# Minibinder variants against Pseudomonas fluorescens DamX

The target was the cell division protein DamX from Pseudomonas fluorescens, represented by a sequence that may cover just one domain. Its binding site spanned strands and neighboring loops and helices, mixing hydrophobic side chains with several lysines and arginines.

Target sequence: MTVAKAAGGSWYAGQPTGNYVVQILGTSSESAAQNFVKEQGGEYRYFKKVLNGKPLYVITYGNFANRDAAVSAIKALPAKVQAGKPWPRTVASVQQELATTR

Starting 75-residue minibinder: MSALEIFRRGLRARKNGESELRFRLSKNLTVIVRIFRKTNTYDVIWERGDEIIHYFADVDDEKFLEVLLHHVPPQ

Computed backbone of the complex, before any changes:
Amino acid sequence: MTVAKAAGGSWYAGQPTGNYVVQILGTSSESAAQNFVKEQGGEYRYFKKVLNGKPLYVITYGNFANRDAAVSAIKALPAKVQAGKPWPRTVASVQQELATTR
Amino acid sequence: MSALEIFRRGLRARKNGESELRFRLSKNLTVIVRIFRKTNTYDVIWERGDEIIHYFADVDDEKFLEVLLHHVPPQ
């Protein structure tokens, strides 16, 4: 099971599709994404995708049962993180993005 | 091209069934808007040269305008 690209992508596949995550930012630098997740801690994770032929690393926060919970969590994030304009999106949307079906 | 003009063009594209728009904001900066009619959502991408410098996925109309106002330089 871990063979199926456990580097972020498989976690999202295992979550209820109706749940929400908060998208924090996207970056072309994997080291920047890794450092961000390491420095911010346990509820942050990232996944890799290819967009327009280029690698892109997308950081998300949390796993929430509904949109209101995700919105409330945004308000509790550090001010520097909130300045990046994080927003809730469904796990289904992330799964579709990873599968390139969106 | 202003943030508001891009926003209005994106709304028109959704009504017209277009799926992608590209706006060259300067010599080295392009905004790409992808439109998803099934969900009434957008992906908004800023490319500087060959790099993606901002990426917003699965945003609704309100968030679409917000990120444009925040990241498209004033004219």

All structures and effects on binding described here were computed, and none was measured in a laboratory.

The starting binder laid its fourth strand along the site, reaching from the target's Leu51 and Leu56 to its Trp87 and Arg89, while the binder's second helix met the target's Lys85. Each variant was built from and compared with the reference, meaning the best design up to that point. All changes were made in the binder.

## K63R

K63R was modeled first, and it appeared to impair binding. In the second helix, the binder's Lys63 had rested against the target's Lys85 and Trp87 and hydrogen-bonded to the Lys85 backbone. Arginine kept the charge, but the variant could not be placed reliably, so its broader tip may have fitted poorly there. The starting design remained the reference.

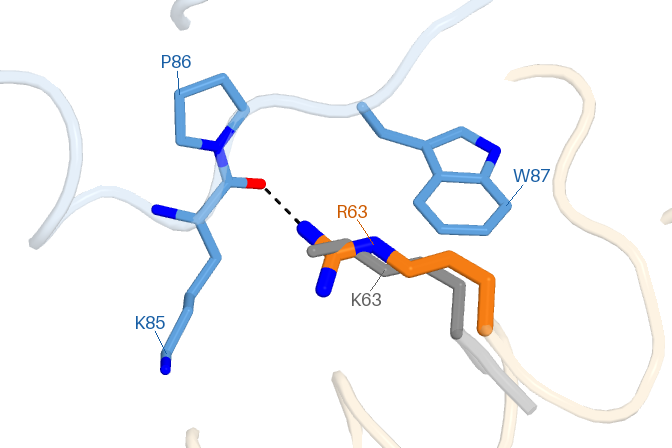
K63R beside the target's Lys85, Pro86 and Trp87, with the old side chain gray, the new one orange and target residues blue. These views use one predicted model apiece and draw its polar contacts as dashes; some don't hold up in repeat predictions, and the text doesn't count them.

## Y55F, D58S and D60S

Incorporating Y55F, D58S and D60S was predicted to reduce affinity sharply. The binder's Tyr55 had hydrogen-bonded to the target's Lys49 and Glu97, and its Asp58 to the target's Ser93, while its loop residue Asp60 only grazed the target. Losing a hydroxyl and two carboxylates left no dependable binding mode, though no single change could be blamed. All were discarded.

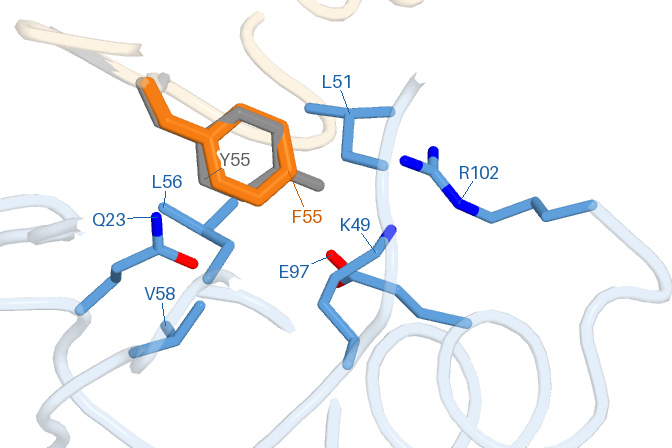
Y55F, overlaid on the earlier design's pose, with the target's Lys49, Leu56, Val58 and Glu97.

## D58E

With D58E, predicted affinity fell steeply. On the fourth strand, the binder's Asp58 had lain against the target's Arg89 and hydrogen-bonded to its Ser93, whereas the glutamate variant had no well-defined position. Since the charge was unchanged, the shorter reach of aspartate probably mattered. Asp58 was retained.

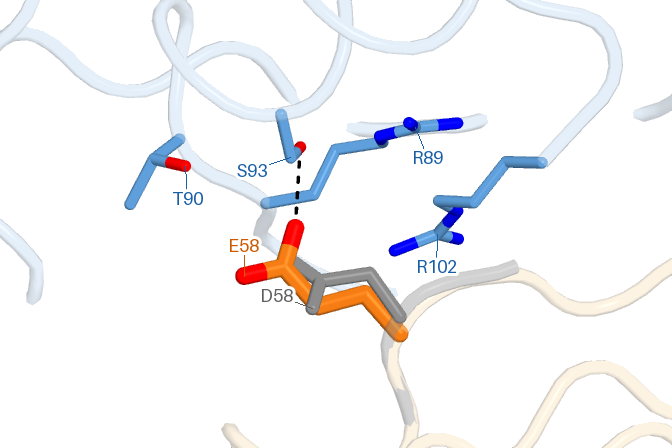
D58E near the target's Arg89, Ser93 and Arg102.

## D43P, D50N and H70N

The combination of D43P, D50N and H70N was computed to be strongly unfavorable. The binder's Asp43 had formed a salt bridge with the target's Arg102, its His70 had touched the target's Lys85, and its Asp50 had been peripheral. The new complex was too uncertain to interpret. Proline removes a charge and can disrupt a strand, making it a plausible but unproven cause. The reference stood.

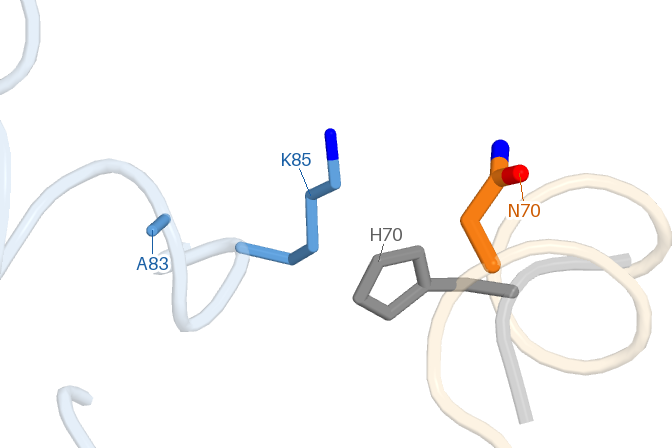
H70N, overlaid on the earlier design's pose, with the target's Ala83 and Lys85.

## R22K, K63F and H70Y

The binder with R22K, K63F and H70Y was expected to bind more avidly than the reference. Its Phe63 gave up the lysine's hydrogen bond but still lay against the target's Lys85 and Trp87, and its Tyr70 maintained the contact with Lys85. On the first strand, Lys22 lost the arginine's faint contact with the target's Asn52. The backbone hydrogen bond to the target's Trp87 moved from the binder's Ala57 to Asp58, and the binder's Asp60 also reached Trp87.

Aromatic rings may have suited the tryptophan and the hydrocarbon stem of the target's lysine, although credit could not be divided among the changes. This variant became the reference.

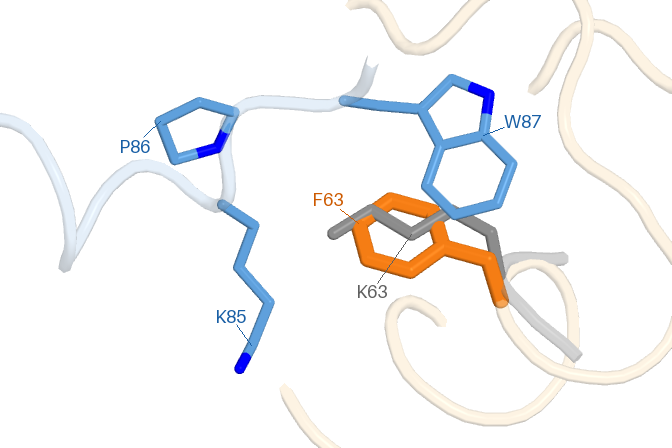
K63F beside the target's Lys85, Pro86 and Trp87.

## F36T, V59I and F63E

F36T, V59I and F63E were introduced together, and the predicted outcome was a large decline. The binder's Phe36 had leaned on the target's Arg102, and its Val59 and Phe63 on the target's Trp87. No trustworthy arrangement emerged afterward. Removing two rings, adding bulk at position 59 or placing a charge by the tryptophan could each have contributed. None was kept.

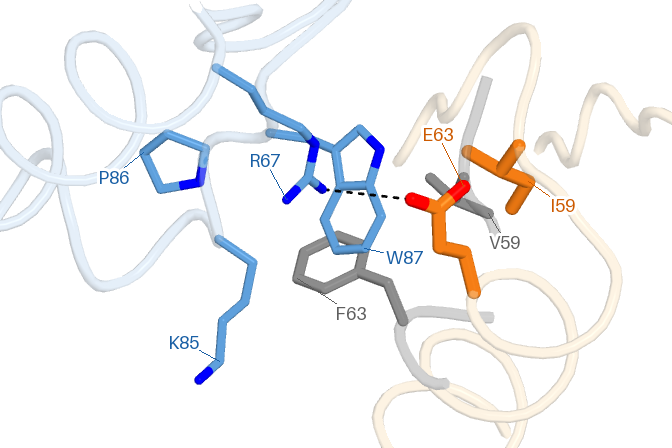
F63E and V59I near the target's Lys85 and Trp87.

## F56Y, D58N and F63L

When F56Y, D58N and F63L were modeled, binding appeared severely impaired. The binder's Phe56 and Phe63 had both contacted the target's Lys85, and its Asp58 had sat by the target's Arg89 and Ser93. The variant's placement was uncertain. Neutralizing an acid next to an arginine may have been costly, but that effect was inseparable from the other changes. The set was dropped.

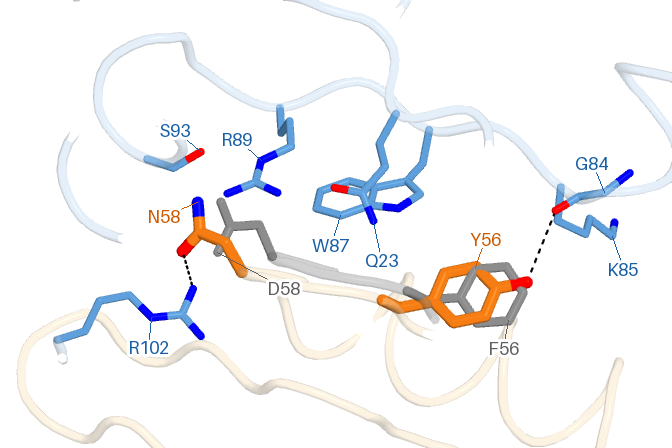
D58N and F56Y with the target's Lys85, Trp87, Arg89 and Ser93.

## Y55F

Incorporating Y55F alone was predicted to lower affinity greatly. In this reference, the binder's Tyr55 lay against the target's Gln23, Leu56 and Val58, with a backbone hydrogen bond to Gln23 and a further hydrogen bond to Glu97. Phenylalanine lacks only the hydroxyl, yet the variant found no convincing position. The bond to Glu97 therefore seemed important, and Tyr55 stayed.

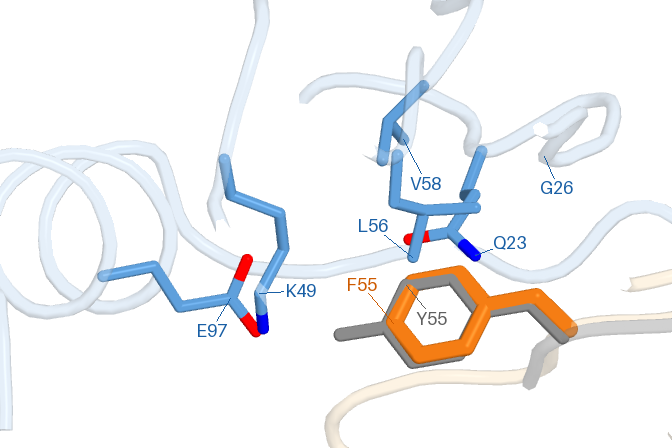
Y55F among the target's Gln23, Leu56, Val58 and Glu97.

## E51K, I52D and E66D

With E51K, I52D and E66D, computed affinity dropped markedly. The binder's Ile52 had nestled against the target's Leu51 and Leu56, its Glu66 had formed a salt bridge with the target's Lys85, and its Glu51 had only brushed the target's Ser28. The complex became poorly defined. An acid facing leucines and a shorter reach toward Lys85 were both possible causes. The reference was unchanged.

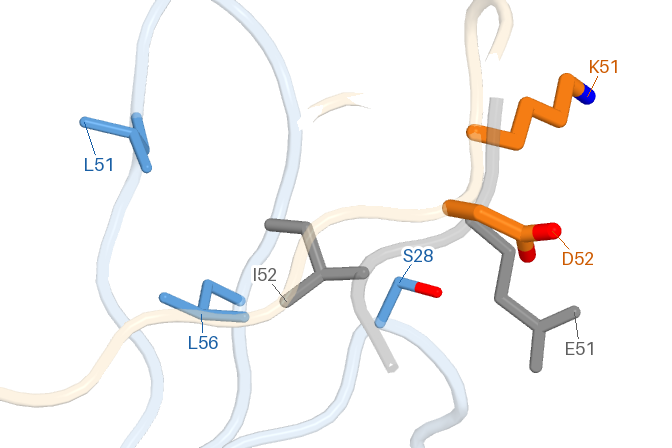
I52D and E51K near the target's Ser28, Leu51 and Leu56.

## Y55F, F56Y and Y70I

Y55F, F56Y and Y70I together were highly unfavorable in the prediction, and no reliable complex resulted. The binder again lost the hydroxyl directed at the target's Glu97, and two of its rings bordering the target's Lys85 were altered. Because Y55F had been so damaging alone, little could be learned about the other changes. The variant was set aside.

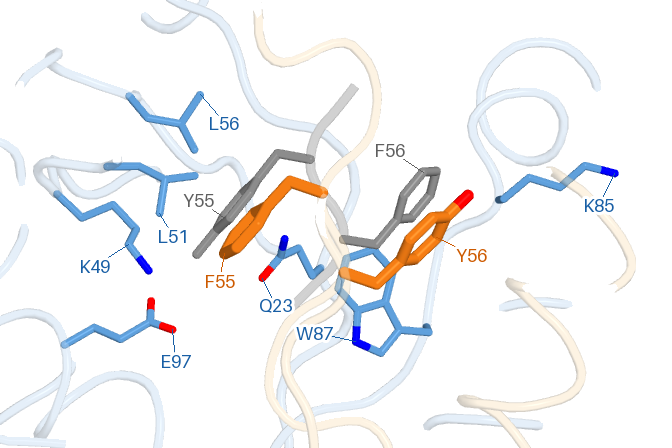
Y55F and F56Y with the target's Leu56, Lys85, Trp87 and Glu97.

## Y70A

The binder with Y70A was expected to bind less avidly than the reference. Its Tyr70 had rested on the target's Lys85, which alanine could scarcely reach. The binder's Asp58 also shifted from the target's Arg89 toward Arg102, and its Thr41 gained a hydrogen bond to Arg102. A large side chain covering Lys85 was apparently useful, and Tyr70 was kept.

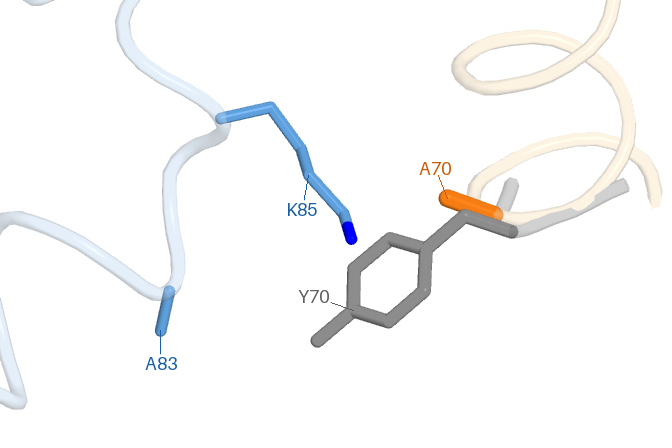
Y70A beside the target's Ala83 and Lys85.

## R34I

The change R34I was made, and the predicted outcome was a large improvement. On the second strand, the binder's Arg34 had sat close to the target's Lys49, bringing positive charges together. Ile34 made no persistent target contact, so the gain probably came from relieving that repulsion, perhaps helped by isoleucine's preference for strands. The binder's Asp43 now approached the target's like-charged Glu97, evidently without canceling the benefit. This became the reference.

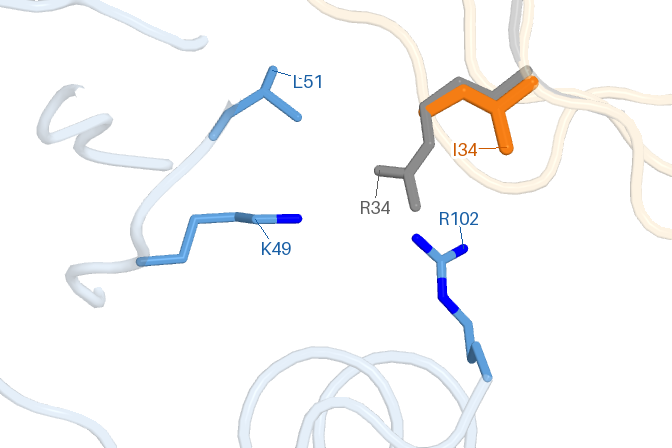
R34I near the target's Lys49, Leu51 and Arg102.

## D58H

D58H was modeled next and appeared to weaken binding drastically. The binder's Asp58 now formed salt bridges with the target's Arg89 and Arg102 while hydrogen-bonding to its Ser93. Histidine is bulkier and lacks the negative charge, and the variant had no credible placement. Taken with D58E, this suggested that both size and charge mattered. Asp58 remained.

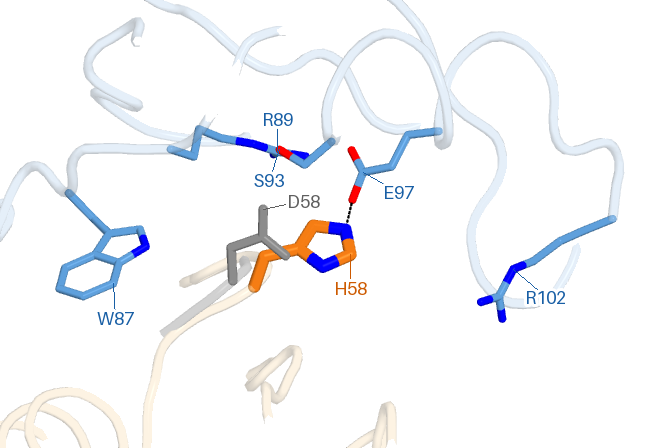
D58H among the target's Trp87, Arg89, Ser93 and Arg102.

## F56N

Incorporating F56N was predicted to cut affinity substantially. The binder's Phe56 had pressed against the target's Lys85, while Asn56 only skimmed that residue and the target's Gln23. The smaller, polar side chain probably gave up hydrophobic contact and may also have supported the binder's own fold less well. It was not adopted.

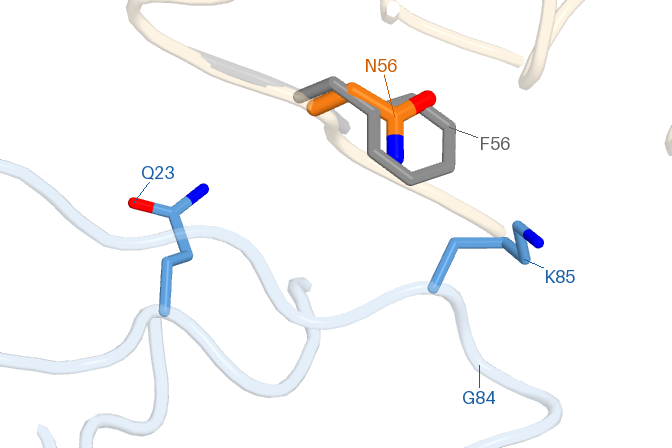
F56N near the target's Gln23, Gly84 and Lys85.

## V59L

With V59L, modeled affinity fell a long way. The binder's Val59 had sat against the target's Trp87, and the leucine variant could not be positioned with any certainty. Both residues are hydrophobic, so shape was the likelier issue, a reading consistent with the earlier variant containing V59I. Val59 was preserved.

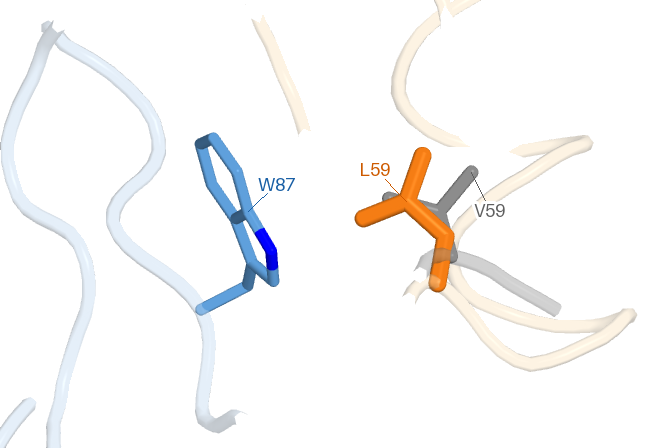
V59L beside the target's Trp87.

## E51A

E51A had essentially no predicted effect. At the start of the binder's fourth strand, glutamate and alanine alike made only glancing contact with the target's Ser28, suggesting that this side chain contributed little. With nothing gained, the reference kept Glu51.

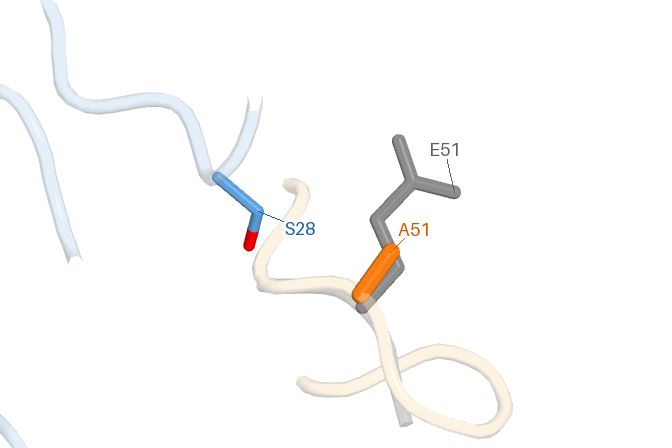
E51A beside the target's Ser28.

## D50N, I52L and I53A

The binder with D50N, I52L and I53A was expected to bind far less avidly than the reference. Its Asn50 lost the backbone hydrogen bond to the target's Lys54. Its Leu52 still touched the target's Leu56, but traded contact with Leu51 and a backbone hydrogen bond to Ser28 for contact with Gly26 and Thr27. Its Ala53 lost a faint contact with the target's Gly26. This end of the strand seemed to have shifted, though the responsible change was not isolated. None was carried forward.

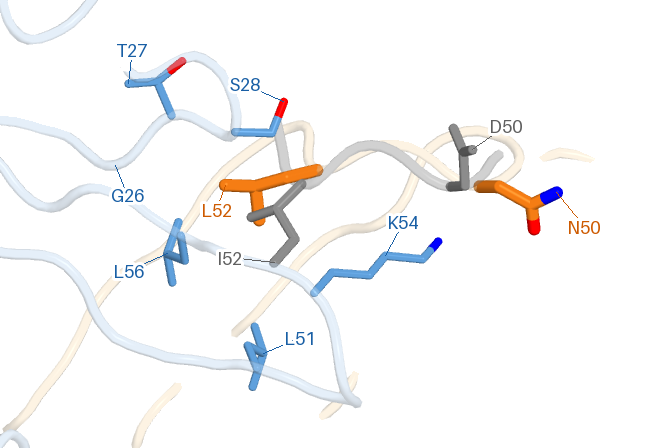
I52L and D50N with the target's Ser28, Leu51, Lys54 and Leu56.

## T41L

The change T41L was made on the binder's third strand, and the predicted outcome was an improvement. Neither threonine nor leucine touched the target consistently, and the binder's Phe56 lost its contact with the target's Lys85, so the contacts did not explain the gain. An effect within the binder was possible. The variant became the reference.

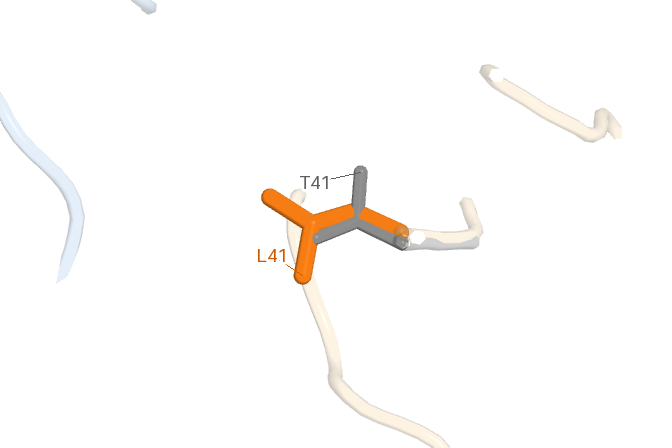
T41L, with no target residue close enough to be drawn.

## The design with R22K, R34I, T41L, K63F and H70Y

This last reference was the best design overall. It had a confidently modeled interface and was predicted to bind far better than the starting design.

Final sequence: MSALEIFRRGLRARKNGESELKFRLSKNLTVIVIIFRKTNLYDVIWERGDEIIHYFADVDDEFFLEVLLYHVPPQ

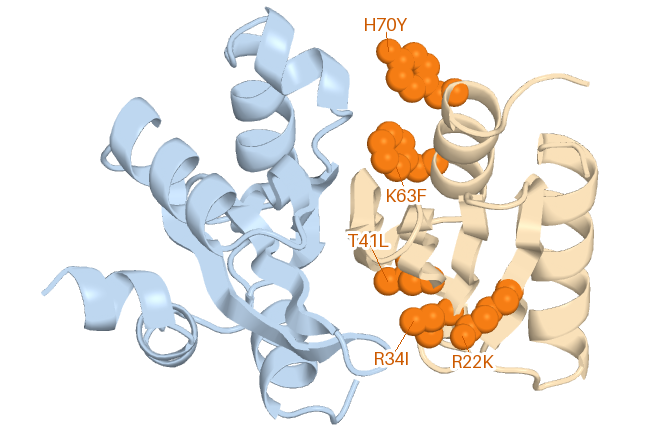
The final complex, with the target pale blue, the binder pale orange and side chains that differ from the start as orange spheres.

## What the predictions favored for DamX

The predictions favored a binder strand that made backbone hydrogen bonds to the target's Ser28, Gln23 and Trp87 and carried closely fitted side chains. The clearest preferences on the binder were tyrosine at 55, with its hydroxyl available to the target's Glu97; a short acid at 58, among the target's Arg89, Ser93 and Arg102; and compact valine at 59, against the target's Trp87. Phenylalanine was preferred to asparagine at 56, even though its target contact did not persist.

On the binder's helix, tyrosine at 70 covered the target's Lys85 better than alanine. Other binder contacts were supported only by grouped changes: Phe63 against the target's Lys85 and Trp87, Ile52 against its Leu51 and Leu56, Phe36 and Asp43 at its Arg102, and Asp50 and Glu66 at its Lys54 and Lys85, respectively. Binder position 51 tolerated alanine, and leucine was favored at 41 for unclear reasons.

The predictions argued against a positive charge at binder position 34, near the target's Lys49, and against assuming that similar side chains were interchangeable, since K63R, D58E, Y55F and V59L each lowered computed affinity on their own.